# Side-chain replacements in a minibinder for an NTF2 family protein

A site that mixes greasy and polar groups poses a chemical problem: a binder has to cover the nonpolar surface without stranding hydrogen-bonding groups or charges away from water. The target here, a nuclear transport factor 2 (NTF2) family protein from Xanthomonadaceae, presented such a mixture to a 93-residue helical minibinder. All structures were computer models, and effects on binding were predicted from them rather than measured.

Target sequence: MRTALRSLAFAAALLAVPAAMAQTSDRDAVDRIMQTFLAAYPTADGAAVSQVFHKDGVMIGYSPARGSALLQRTGQELAEGFNGTPAANEDKRKRTYEIVDIAENLAAVRVNLDYPGWRGVDYIVLLKTDGQWQMISKTWTGVLTSNTP

Starting binder: MSDMSKEEQIELMKGFKDAMRDPKLSRKERKKELKKAIKKLKKGGNFFAVLVEMIDNLSDSQLDQLNEMVKNGGDNPEGVDKILFMLDIWQFF

Co-folded model of the target and the binder:
Amino acid sequence: MRTALRSLAFAAALLAVPAAMAQTSDRDAVDRIMQTFLAAYPTADGAAVSQVFHKDGVMIGYSPARGSALLQRTGQELAEGFNGTPAANEDKRKRTYEIVDIAENLAAVRVNLDYPGWRGVDYIVLLKTDGQWQMISKTWTGVLTSNTP
Amino acid sequence: MSDMSKEEQIELMKGFKDAMRDPKLSRKERKKELKKAIKKLKKGGNFFAVLVEMIDNLSDSQLDQLNEMVKNGGDNPEGVDKILFMLDIWQFF
């Protein structure tokens, strides 16, 4: 009886540990993807963007500069736009992120952009397929701030 | 309402090509000519105000790269689209 109770508790602990390790592993993977993506900005590193954003993934939203038509681009097009020439005021730009949720093979991340003259928010969705996480969509909003004449 | 038509995009790129044609212009002078090309479209709204401000703040590398992209692709729709998307990336993304 005592041996059977210890064996049952041991088996329950074993089942719990793999699930907890899988969630921690997923959070770490999404963190690394976000760190890779944000680290692409100082040098406009398109290869880093291609590493983490699915080439057929979708950017979709309104461009503040273009008005009412939806802008839609692929992850490959975004990576190509990271062309080795960063924004002129990159050294004054700040970006933070938070993982909003991880649900099985789906993750949502909010990125806060604090640039001179612009305050933006990206929402990024990631999927895990074949054991690997990738960004599959990015949408955004923002406002012009007091640094704009 | 504030979207550029295909014709307006072509007109803008013609203006950008003209602004960069004279090799004797300084970078500051080229920026002034680029801003004139934007203002010649006579459109109001957030896009043009943001674009004018962005031109003022271009680094030397950005201006040189814009020049090369306009020279190589500014007279066809695909090239124009790539140029405009690069400007979006530099401003907002």

Each mutant was made from, and compared with, the best design so far.

## 1. F93Q

Replacing the binder's last residue, F93Q, was predicted to be neutral. Phe93 had rested against the target's Met59, Leu71 and Trp140. Glutamine kept the Met59 and Trp140 contacts, gave up Leu71 and added a hydrogen bond to Lys138, so the loss and gain may have cancelled. The starting design was retained.

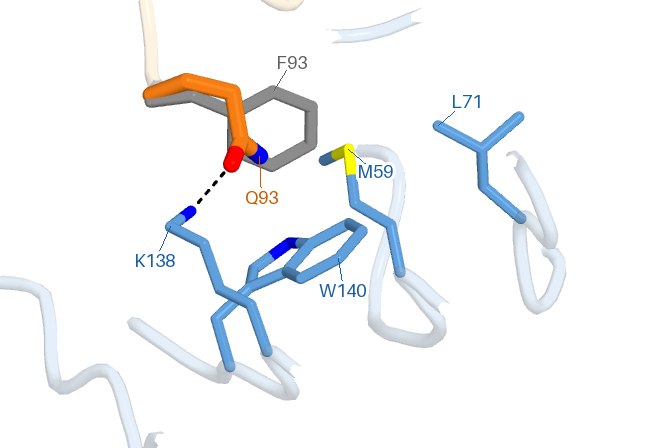
F93Q beside the target's Met59, Leu71, Lys138 and Trp140, with the old side chain gray, the new one orange and target residues blue. In every panel, a dashed line is a polar contact in that particular model; the text goes by what most predictions agree on, which may be fewer bonds.

## 2. F47Q, M86Q and F92Q

With F47Q, M86Q and F92Q together, the modelled interaction got stronger. In helix 5, Gln92 traded phenylalanine's packing against the target's Pro64 and Leu144 for hydrogen bonds to Ser63 and Trp140, while staying against Trp118. Gln86 bonded to the backbone of target Gly81, where methionine had only grazed Asn83. In helix 3, Gln47 kept target Ala65 but lost Arg66. The added hydrogen bonds may explain the gain, though no replacement was isolated. All three were carried forward.

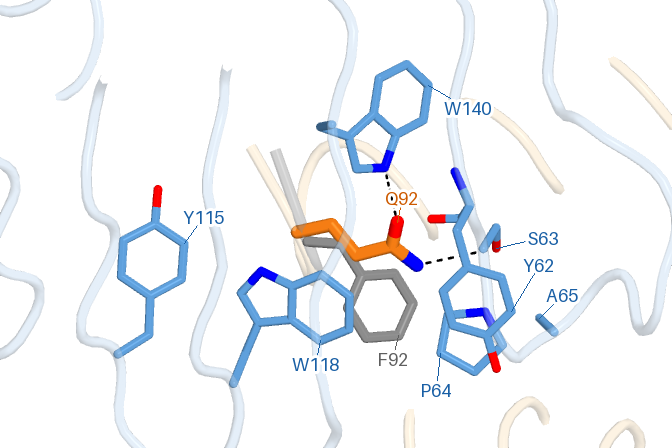
F92Q among target residues including Ser63, Pro64, Trp118 and Trp140.

## 3. F85I

F85I made a much poorer predicted binder. The ring of Phe85, in helix 5, had spanned the target's Met59, Leu71, Arg73, Glu77 and Leu78, whereas isoleucine reached only Leu71. The salt bridge from binder Asp81 to target Arg73 also disappeared. A shorter, branched side chain apparently could not cover this broad patch.

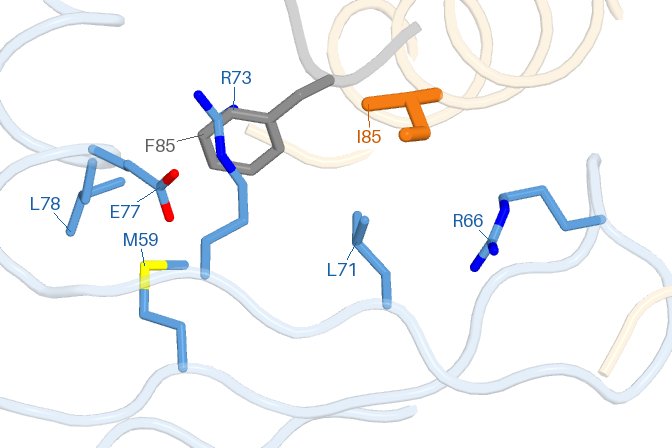
F85I with the target's Met59, Arg66, Leu71, Arg73, Glu77 and Leu78.

## 4. Q62V

The Q62V mutant underperformed in silico. Gln62, in helix 4, had lain along a target loop, touching Thr85 and Ala87 and hydrogen-bonding to the Pro86 backbone. Valine, shorter and without a polar group, only brushed the loop, which probably accounted for the decline.

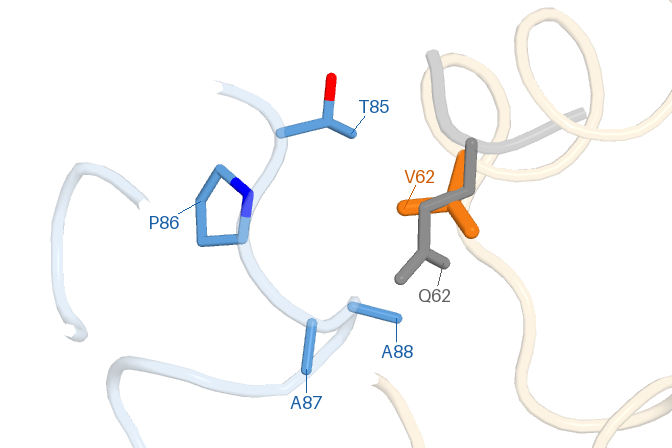
Q62V next to the target's Thr85, Pro86, Ala87 and Ala88.

## 5. Q65Y and F93Q

Combining Q65Y with F93Q was predicted to be beneficial. In helix 4, Tyr65 settled against the target's Asn83, which glutamine had hardly reached. Gln93 again bonded to target Lys138 while keeping Met59 and Trp140. The earlier neutral result for F93Q pointed toward the tyrosine's broad ring as the cause, but that test had used a different background. The pair became part of the best design so far.

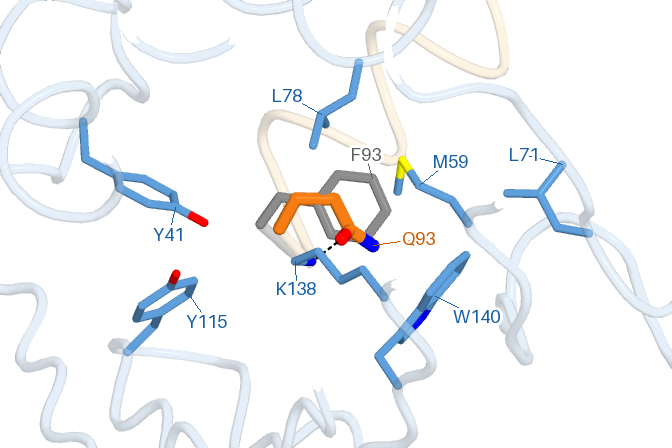
F93Q surrounded by target residues including Tyr41, Met59, Lys138 and Trp140.

## 6. E53L

E53L outperformed the best design so far in silico. Glu53, in helix 3, had no consistent partner, while leucine lightly touched the target's Pro116, Gly117, Trp118 and Leu144. Removing a charge beside this nonpolar patch plausibly helped, although the contacts were faint and the binder's N-terminus also gained contacts. Leu53 was kept.

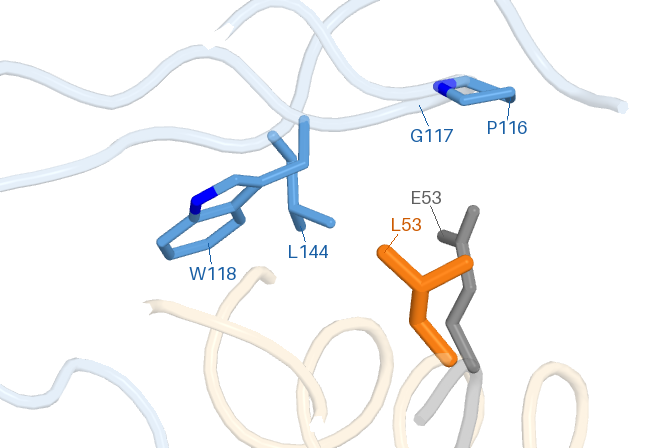
E53L near the target's Pro116, Gly117, Trp118 and Leu144, with the old binder superimposed on the new pose.

## 7. S2K and D88E

S2K with D88E left the modelled interaction essentially unchanged. Near the binder's N-terminus, lysine skimmed the target's Arg66 and Gly67 just as serine had. In helix 5, Glu88 preserved aspartate's hydrogen bond to target Ser63 and touched Trp140, but lost the Arg66 salt bridge. Neither replacement was adopted.

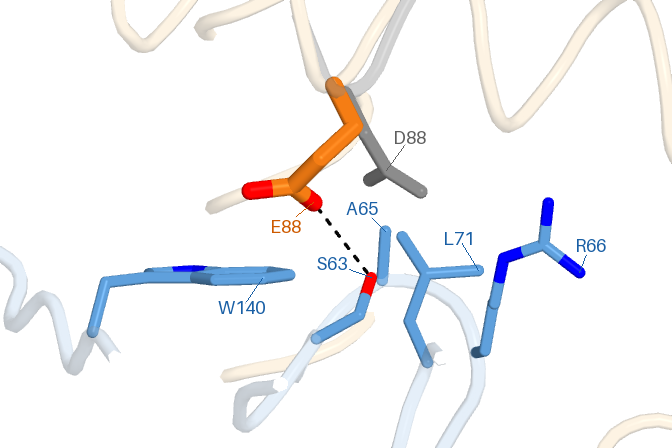
D88E with the target's Ser63, Ala65, Arg66, Leu71 and Trp140.

## 8. Q9N, N57Y and Q62E

The mutant carrying Q9N, N57Y and Q62E was predicted to bind far more weakly. Binder position 9 had no lasting target contact either way. Asn57, in helix 3, had hydrogen-bonded to the target's Asn89 and, backbone to backbone, to Ala88; tyrosine lost both bonds and lay against Thr148 and Pro149 instead. Glu62 stayed on the target loop but moved its hydrogen bond from Thr85 to Ala88. A disturbed grip on this loop was a plausible cause, though the effects could not be separated.

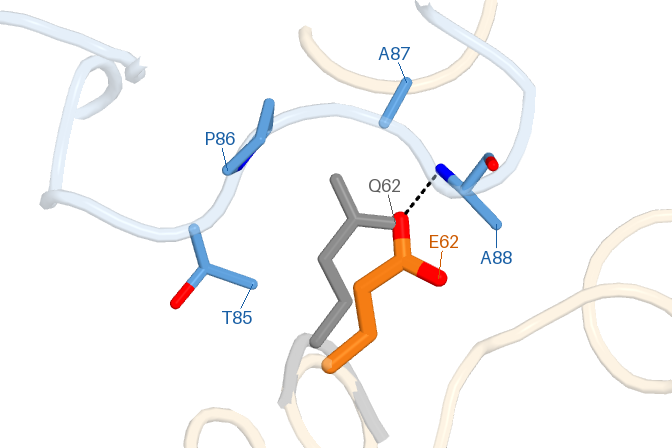
Q62E alongside the target's Thr85, Pro86, Ala87 and Ala88.

## 9. A49E and L53K

Two replacements in helix 3, A49E and L53K, were predicted to be deleterious. Glu49 lost alanine's light touch on the target's Leu144, and Lys53 left the patch around Trp118 to graze Thr145. Together with E53L, this suggested that the patch favored uncharged neighbors, though either replacement could have been responsible.

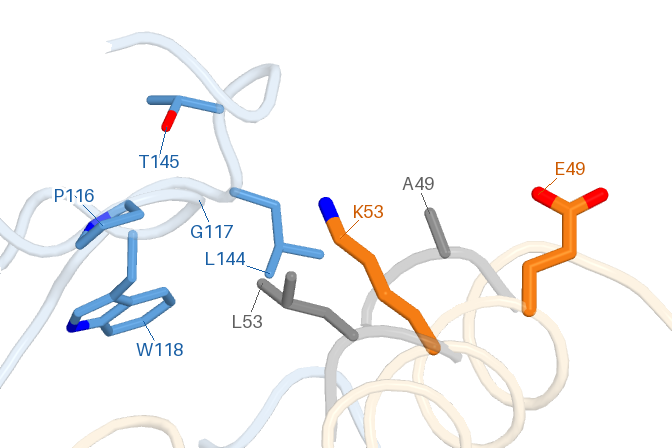
L53K and A49E with the target's Pro116, Gly117, Trp118, Leu144 and Thr145.

## 10. M54Y, D81H and F85L

M54Y, D81H and F85L together underperformed badly in silico. The complex could not be modelled reliably, so only the old contacts offered clues. Binder Met54 had touched target Ala65, binder Asp81 had formed salt bridges with target Arg66 and Arg73, and binder Phe85 had covered the patch around target Leu71. Added bulk, the missing negative charge or the lost ring could each have contributed.

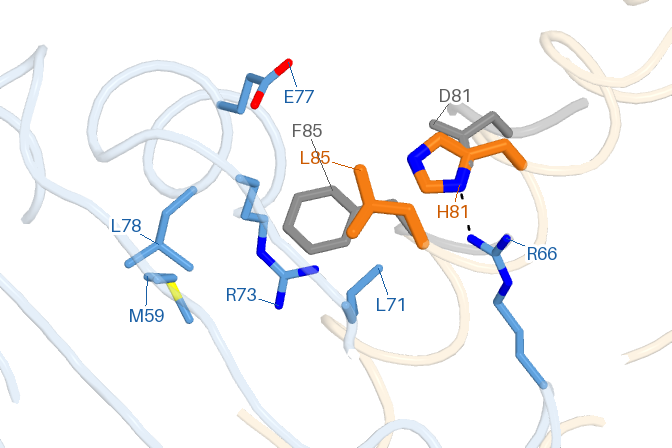
F85L and D81H with target residues including Arg66, Leu71, Arg73 and Glu77.

## 11. D88K and Q91N

After D88K and Q91N, both in helix 5, the modelled interaction got much weaker. No dependable binding arrangement emerged. Asp88 had engaged the target's Ser63 and Arg66, and Gln91 had hydrogen-bonded to its Arg93. Lysine would put a positive charge near Arg66, a likely source of repulsion, but the shorter Asn91 may also have mattered.

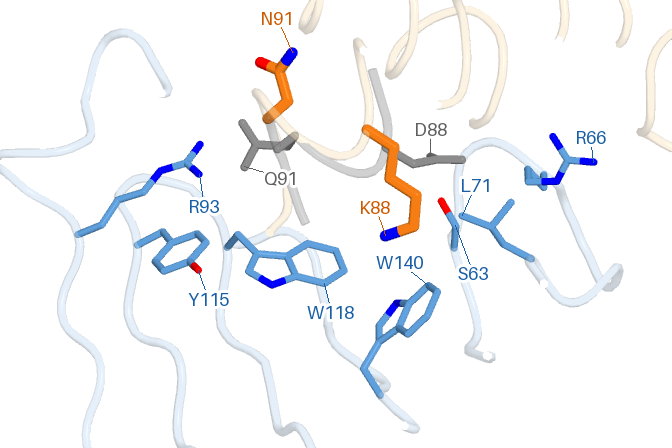
D88K and Q91N amid target residues including Ser63, Arg66, Arg93 and Trp118.

## 12. Q47E and F85L

Pairing Q47E with F85L gave a far poorer predicted binder. Its placement on the target was too uncertain to read contacts from. Binder Gln47 had hydrogen-bonded to the backbone of target Ala65, and glutamate lacks its donor group. Leucine again removed the binder's Phe85 ring. All three mutants lacking that ring fell sharply, although F85L was never tested alone.

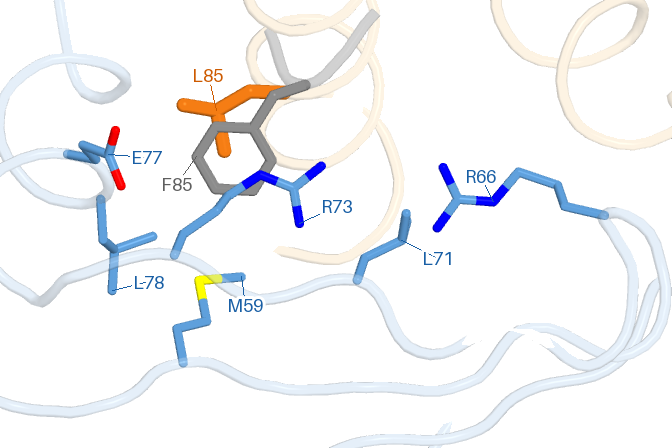
F85L with the target's Met59, Arg66, Leu71, Arg73, Glu77 and Leu78.

## 13. D88E

On its own, D88E was predicted to be neutral. The longer acid again held the target's Ser63 and lost the salt bridge to Arg66, while binder Gln91 shifted from target Arg93 to Trp118. That salt bridge therefore seemed dispensable with an acid still in place. Asp88 stayed.

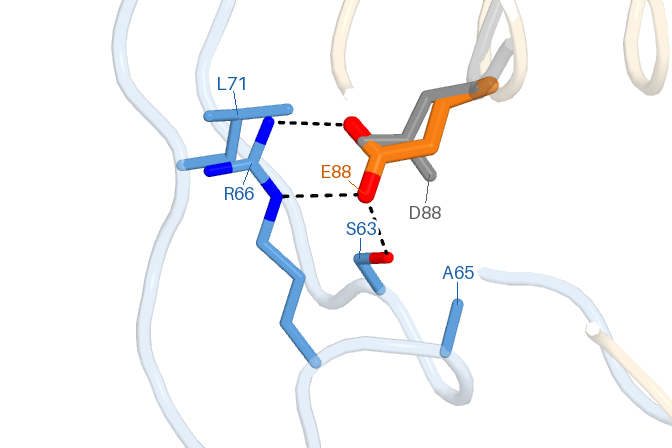
D88E beside the target's Ser63, Ala65, Arg66 and Leu71.

## 14. N46E

The modelled interaction got weaker with N46E. Asn46, at the start of helix 3, had only brushed the target's Leu144, and glutamate found no stable partner. The binder's Asp3 and Met4 lost hydrogen bonds to the target's Ser68, Ala69 and Arg66, but the local contacts did not explain why.

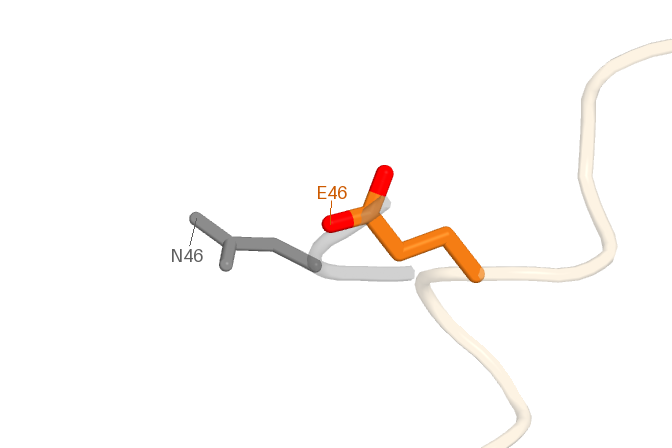
N46E, with the old binder superimposed on the new pose and no target residue near enough to draw.

## 15. Q86L and Q92F

Q86L plus Q92F underperformed in silico. Leu86 still lay against the target's Gly81 but could not hydrogen-bond to its backbone. Phe92 regained the original packing on target Pro64 and Leu144 at the cost of the bond to Ser63. As in mutant 2, the glutamine pair fared better, suggesting that at least one of these positions benefited from a polar side chain.

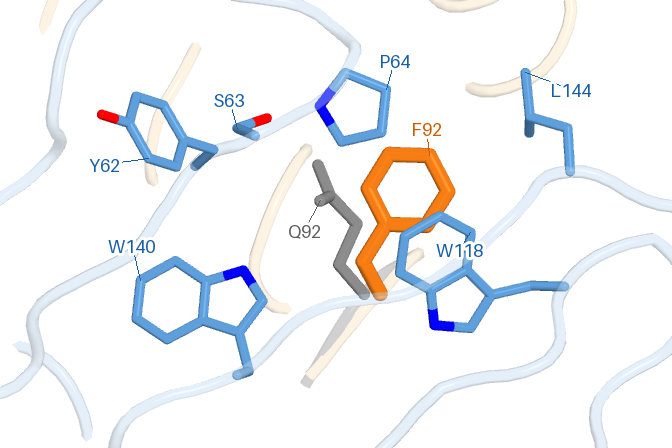
Q92F among target residues including Ser63, Pro64, Trp118 and Leu144.

## 16. I89V and Q91L

I89V with Q91L produced a better predicted binder. Val89, though smaller, kept isoleucine's contacts with the target's Leu78, Gly81 and Phe82. Leu91 exchanged a hydrogen bond to target Arg93 for packing against Trp118, and binder Leu53 now sat firmly on Trp118 and Leu144. Fuller nonpolar coverage of Trp118 may have driven the gain, though neither replacement was tested separately. Both were kept.

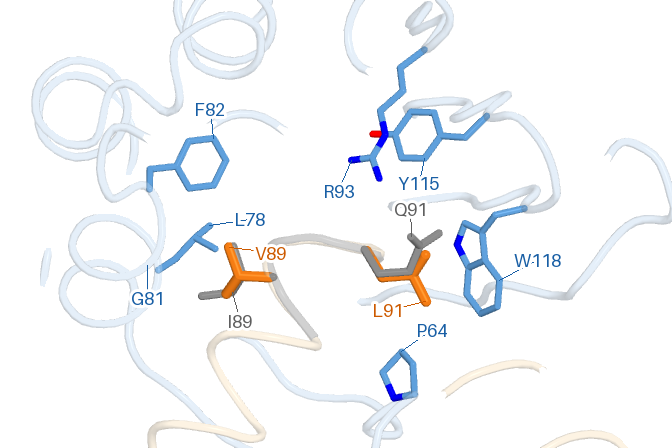
I89V and Q91L with target residues including Leu78, Gly81, Phe82, Arg93 and Trp118.

## The final design

Mutant 16 was the best overall, and was predicted to bind far better than the starting design, with a confidently modelled interface. It carried F47Q, E53L, Q65Y, M86Q, I89V, Q91L, F92Q and F93Q.

Final binder: MSDMSKEEQIELMKGFKDAMRDPKLSRKERKKELKKAIKKLKKGGNQFAVLVLMIDNLSDSQLDYLNEMVKNGGDNPEGVDKILFQLDVWLQQ

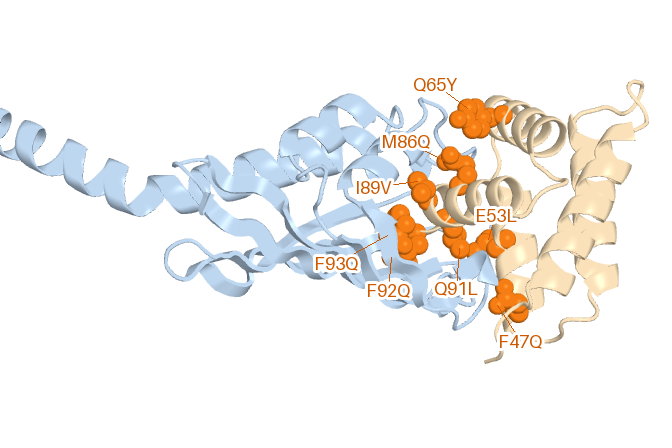
The final complex, with the target pale blue, the binder pale orange and side chains that differ from the start shown as orange spheres.

## What this target wants

Helix 5 of the binder carried much of the interface. The predictions favored phenylalanine at binder position 85, against the target's Arg73 and Glu77, with acids nearby: Asp81 for target Arg66 and Arg73, and aspartate or glutamate at 88 for target Ser63. They also favored aliphatic side chains at binder positions 53 and 91, against target Trp118, and at 89, against target Leu78 and Phe82.

Elsewhere, the favored designs supplied hydrogen bonds. The binder's Asn57 and Gln62 held the target loop from Thr85 to Asn89, with binder Tyr65 on neighboring Asn83. Glutamines at binder positions 47, 86 and 92 were favored as a group, while 93 accepted phenylalanine or glutamine.

The predictions argued against replacing the binder's Phe85 with an aliphatic residue, shortening Gln62 to valine, or adding charge at positions 46, 49 and 53 near target Leu144. Lysine at 88, histidine at 81 and tyrosine at 57 were also suspect, although each appeared only alongside other replacements.